The target is an endonuclease from the Halobacteriales, an order of salt-loving archaea, and the sequence used here may be just one domain of it. The binding site is built mostly from strands, with contributions from a helix and several loops, including the end of the chain. It mixes hydrophobic side chains with acidic and basic ones.

Target sequence: MAAATTRLAARAESIFRDLGYEVERYGEELRATRKWRTVHVTTQTPDEAPETGDFRCFVVETDRAETVRATLQAGDHPYDWAVVAVSDDDYDVLHPDAGTLQAP

The starting design is a helical minibinder of 76 residues: PSKEEQLRAIVSIVRNKDLTLQEWREAFKDFLMTMMLAFSDLRKKGEYTPEAAQAIRDLSAQFYQAWLEWKARAAQ

Here is the predicted structure of the unmutated complex.
């Protein structure tokens, strides 16, 4: 049985469930599905994350978010991505084209 | 409808209806994912220009202006 979910992974699961996704474990990541949309959700670094899938959200603590965003921006990954920067009860989404989006 | 048309429809809803907080969260979910797909579609079609990207960002700004206005009313 895989090790217990980290606090960050638990927070990622909660965020995506609140967004209306069904969340399942999928290898070392979470798989968030809603209708015909599938998003891979990871707390791993970009270097550790799989290179498969169409969309990957990187859920990180706020103090790591810009570093992860910059790493992703500099890379050439086959998937579209966003960074979800979590803090106490809130989160922001950092998107390469849209910038930073504060969640309602 | 195209992704841009879908985004315009969401903006129209949030600007013209009194939404609950939960309905705002639902609108945000749809907007966020549709916006990400809109940028992806532009790249896949070879149609990503600064003008096309700005049109999508303008819709994002309209969405967030409506949200800020709603928050201000809710705080009163």

The binder meets the target mainly through its second helix, with help from the third. Each trial makes one or two replacements in the reference, the best binder so far. All structures and outcomes here are computed from modelled interfaces rather than measured.

Trial 1 pairs K29R with L37F, and our computational screen predicts essentially unchanged binding. Both positions are on the second helix. The binder's Lys29 rests against target Leu19 and hydrogen-bonds to its backbone, while arginine keeps only the packing. Phenylalanine at 37 stays against target Arg37 but trades the leucine's contact with Phe55 for Val39. Nearby, binder Asp41 gains a salt bridge to Arg37. The gains and losses may simply cancel, and the starting design remains the reference.

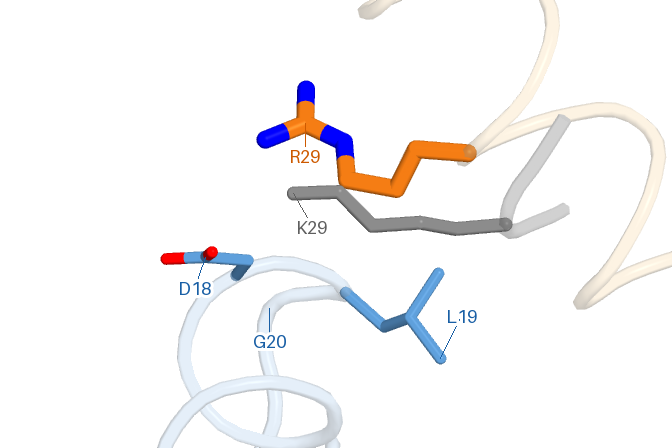
K29R beside target Asp18, Leu19 and Gly20, with the old side chain in gray, the new one in orange and target residues in blue. The close-ups each come from a single predicted structure, whose polar contacts are dashed; only those that persist from model to model count as bonds in the text.

With W67M in trial 2, the binder is predicted to grip the target about as well as before. Trp67, on the binder's third helix, lies against the target's terminal Pro104. Methionine keeps that contact and also reaches Gln102, while binder Trp70 joins in against the proline. A flexible hydrophobic chain seems an adequate substitute for the ring here, but it offers no advantage and is not kept.

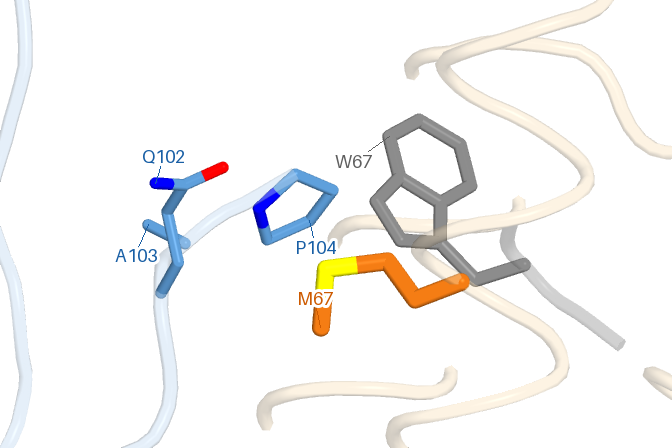
W67M with target Gln102, Ala103 and Pro104.

If we introduce L32S and L37I, as trial 3 does, we see much looser predicted binding. In the reference, binder Leu32 touches target Val93, and binder Leu37 touches target Arg37 and Phe55. Serine is small and polar, and isoleucine branches close to the backbone, so both suit a helix less well than leucine. The variant cannot be placed reliably on the target, however, leaving no new contacts to inspect, and neither replacement can be blamed alone.

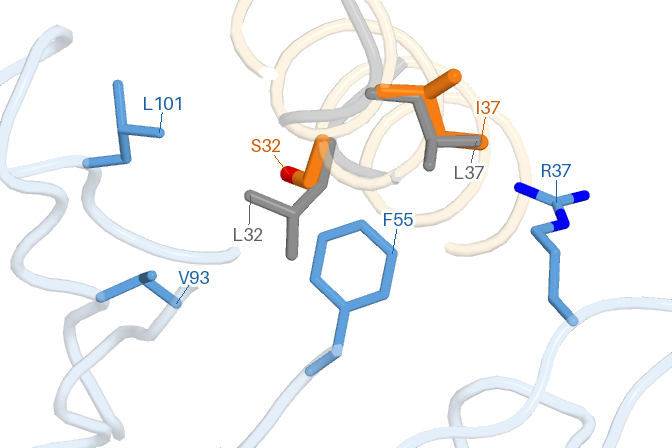
L32S and L37I laid onto the reference pose, with target Arg37, Phe55, Val93 and Leu101.

Given F28M in trial 4, predicted binding drops sharply. The binder's Phe28 extends from the second helix to target Leu19, Ala103 and Pro104, linking the target's helix with its tail. With methionine there, no dependable binding arrangement emerges. Since methionine is also hydrophobic, the likely lesson is that this spot needs the breadth and rigidity of a ring.

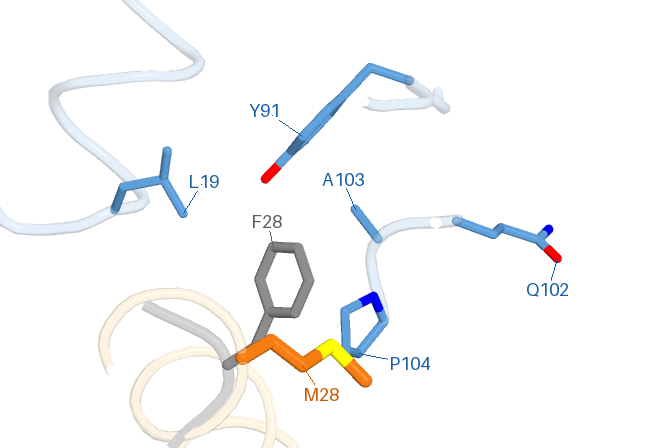
F28M laid onto the reference pose, among target Leu19, Tyr91, Gln102, Ala103 and Pro104.

In trial 5, the screen predicts that L37E leaves binding about the same. The binder's leucine touches target Arg37 and Phe55, whereas the glutamate lies against Arg37 alone. The charges are complementary, but no salt bridge forms in this model, which may be why nothing is gained. The reference keeps its leucine.

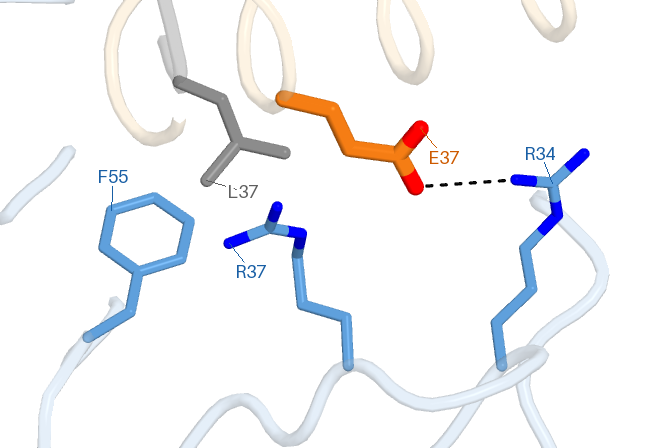
L37E near target Arg34, Arg37 and Phe55.

With L32I and F39L together in trial 6, the binder's modelled grip is far worse. In the reference, Leu32 meets target Val93, and Phe39, further along the second helix, lies against target His95 and Asp97. Both replacements preserve hydrophobic character while changing shape, yet the variant has no trustworthy placement. This pair alone cannot tell us whether the altered branching or the missing ring matters more.

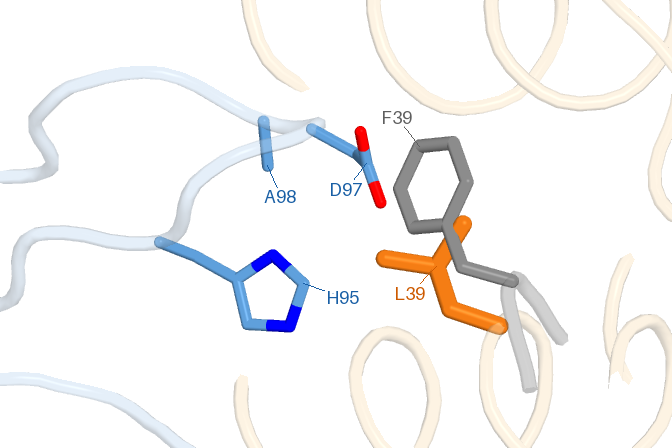
F39L, one of the paired replacements, with target His95, Asp97 and Ala98.

Introducing L32M in trial 7 gives looser predicted binding. Where the binder's leucine touches target Val93, the longer methionine also reaches Leu19 and Leu101. Touching more of the target does not necessarily mean fitting it better. Crowding or the cost of immobilizing a flexible chain could be responsible, though the contacts do not settle it.

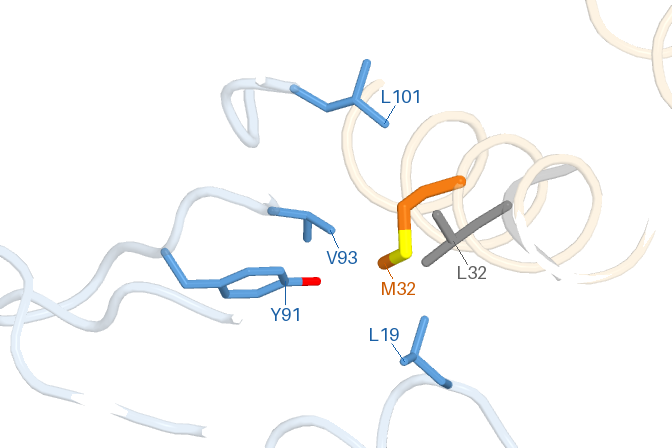
L32M among target Leu19, Tyr91, Val93 and Leu101.

Given S60V in trial 8, predicted binding rises greatly. Ser60, on the binder's third helix, only grazes target Leu101, and valine lightly brushes both Leu101 and Ala98. A nonpolar side chain plausibly suits these neighbours better than a hydroxyl, which is costly to shield from water without a partner. Even so, the change in contacts is small for so large an effect. The S60V variant becomes the reference.

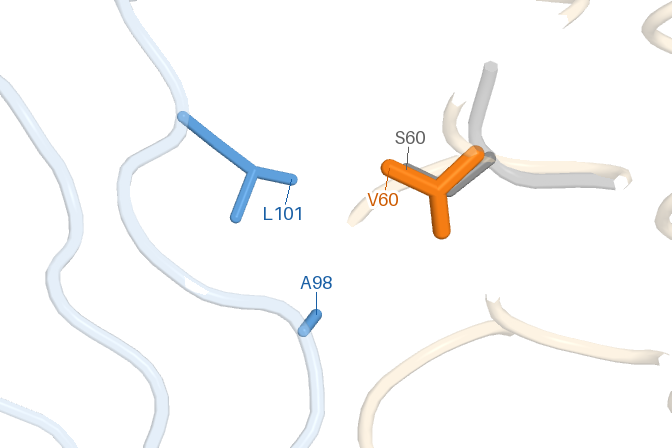
S60V facing target Ala98 and Leu101.

Trial 9 makes F39L by itself, and the screen predicts much weaker binding. The binder's Phe39 now covers target His95, Asp97 and Ala98, while the leucine variant finds no convincing position on the target. The flat aromatic face probably supplies packing that leucine cannot. This replacement could also be enough to explain trial 6, leaving the effect of L32I unknown.

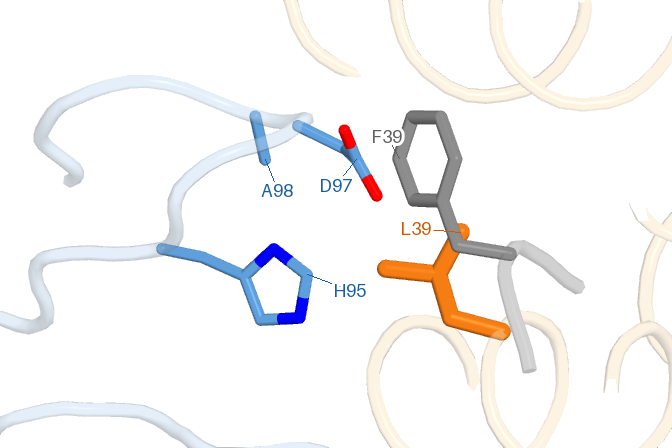
F39L beside target His95, Asp97 and Ala98.

With K29A and L37E in trial 10, the binder is predicted to grip the target better. Alanine at 29 gives up the lysine's packing and backbone hydrogen bond with target Asp18 but still touches Leu19, and binder Gln22 and Arg25 take up contacts with Asp18. At position 37, where leucine simply leans on target Arg37, glutamate forms a salt bridge with it and also touches Phe55.

The charge pairing is an appealing explanation, but L37E alone makes little difference in the starting design, and K29A has no separate test. The credit belongs to the pair, and both join S60V in the reference.

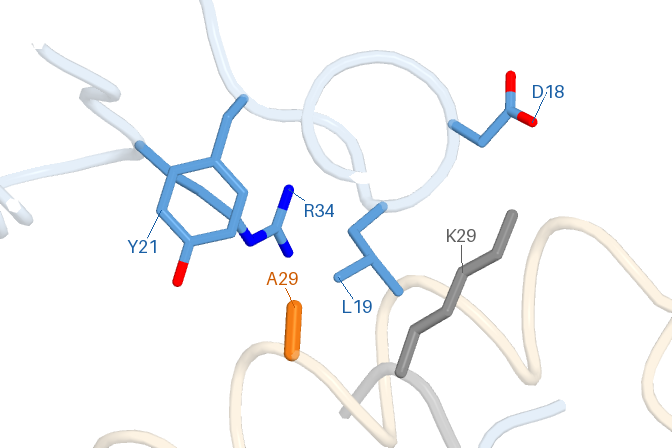
K29A, one of the paired replacements, with target Asp18, Leu19, Tyr21 and Arg34.

If we introduce Y64Q in trial 11, we see tighter computed binding. Tyr64, on the binder's third helix, lies against target Gln102 and hydrogen-bonds to it. Glutamine bonds to that residue's backbone and settles against Leu101. Elsewhere, binder Trp24 and Arg25 gain contacts with target Pro104. The slimmer polar side chain may let the target's tail sit more snugly, and Y64Q is carried forward.

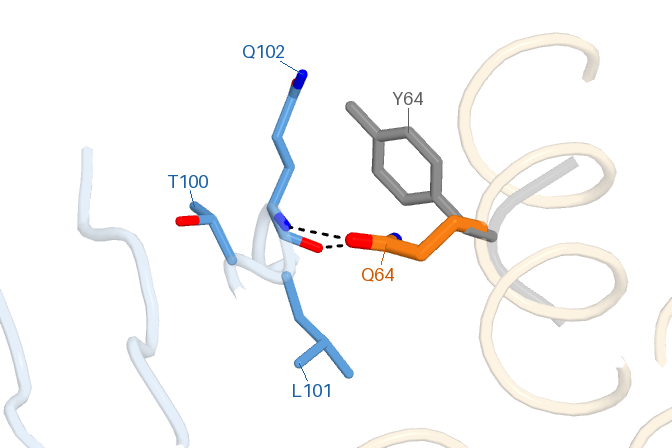
Y64Q alongside target Thr100, Leu101 and Gln102.

Given F28V and F39K in trial 12, predicted binding falls steeply. The binder's Phe28 is surrounded by target Val93, Leu101, Ala103 and Pro104, whereas valine reaches only Leu19. Lysine at 39 replaces the ring's packing against target His95, Asp97 and Ala98 with a salt bridge to Asp97. The whole binder shifts, and its Leu32 leaves Val93. The two effects cannot be separated, but the new charge pair apparently does not make up for the lost rings.

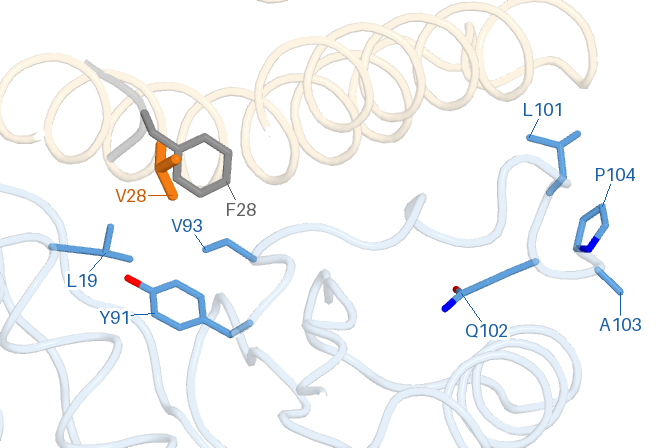
F28V, one of the paired replacements, with target residues including Leu19, Val93, Leu101, Ala103 and Pro104.

In trial 13, the screen predicts that R43F leaves binding roughly unchanged. Arg43, on the binder's second helix, forms a salt bridge with target Asp97, while phenylalanine makes no lasting contact. The bridge may be worth little because water competes for both charges, or because binder Tyr48 and Arg57 also engage Asp97. The reference retains arginine.

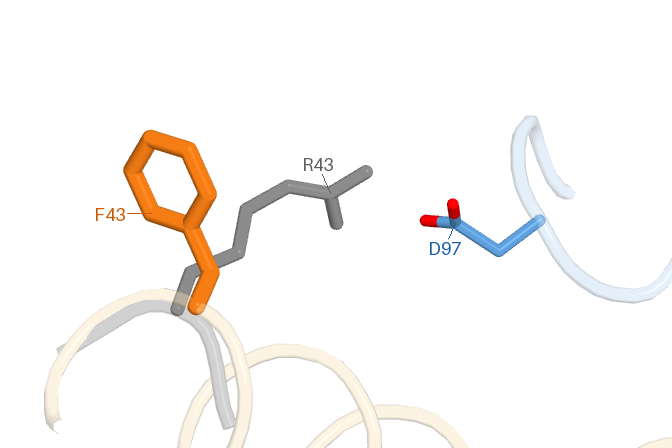
R43F near target Asp97.

With L32G in trial 14, the binder's predicted grip is about the same. Glycine loses the leucine's contact with target Val93 and makes no persistent one of its own. This is surprising, since glycine also tends to destabilize helices. At least in this reference, the Val93 contact seems dispensable, so its loss may not be enough to explain trial 3. Leucine stays.

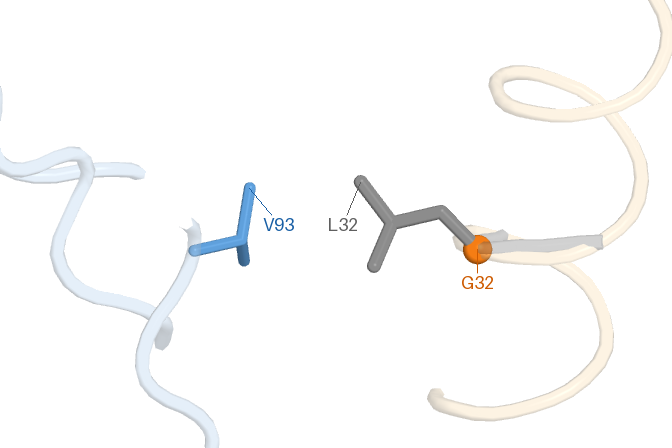
L32G opposite target Val93.

Introducing M33Y in trial 15 gives steady predicted binding. Met33, on the binder's second helix, sits against target Arg37, Val39 and Phe55, and tyrosine meets the same residues. This patch appears to accept either a flexible chain or a ring as cover. The replacement is not kept.

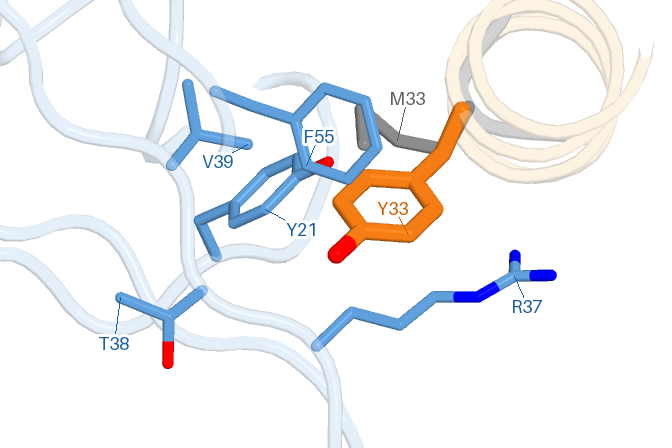
M33Y with target Tyr21, Arg37, Thr38, Val39 and Phe55.

Given E26A in trial 16, predicted binding stays level. Glu26, early in the binder's second helix, forms a salt bridge with target Arg34 in the starting design, but in the current reference it only skims Arg34 and Leu19. Alanine remains marginally in touch with Arg34, so there is probably little to lose. The reference is unchanged.

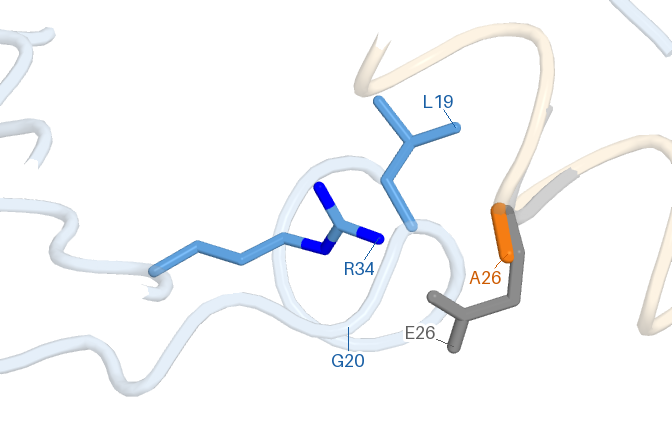
E26A near target Leu19, Gly20 and Arg34.

The best design overall is the one from trial 11, which carries K29A, L37E, S60V and Y64Q and is predicted to bind far better than the start.

Its sequence: PSKEEQLRAIVSIVRNKDLTLQEWREAFADFLMTMMEAFSDLRKKGEYTPEAAQAIRDLVAQFQQAWLEWKARAAQ

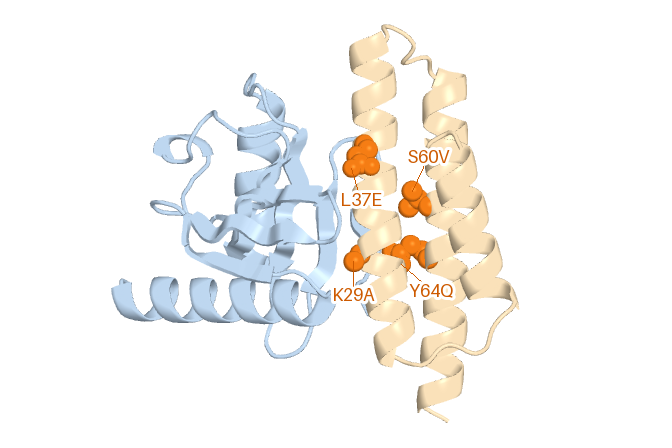
The whole final complex, with the target in pale blue, the binder in pale orange and the side chains of K29A, L37E, S60V and Y64Q as orange spheres.

For this target, the predictions favor keeping phenylalanine at binder positions 28 and 39. Phe28 nestles between target Val93 and the tail from Leu101 to Pro104, and Phe39 covers target His95, Asp97 and Ala98. Between them, binder Met33, Met35 and Met36 add packing against the target's strands, with tyrosine also accepted at 33. On the third helix, the models prefer a small hydrophobic valine at 60 beside target Leu101, and a glutamine at 64 that can bond to the backbone of target Gln102. They also favor alanine at 29 combined with a glutamate at 37 that pairs with target Arg37.

Binder positions 26, 43 and 67 tolerate the replacements tried, so a modelled contact is not always an important one. Position 32 is less clear: glycine is tolerated in the best design, methionine weakens predicted binding in the starting one, and serine and isoleucine appear only in pairs that fare badly, making leucine the cautious choice. Above all, the predictions argue against giving up either of the rings at 28 and 39, even for another hydrophobic side chain.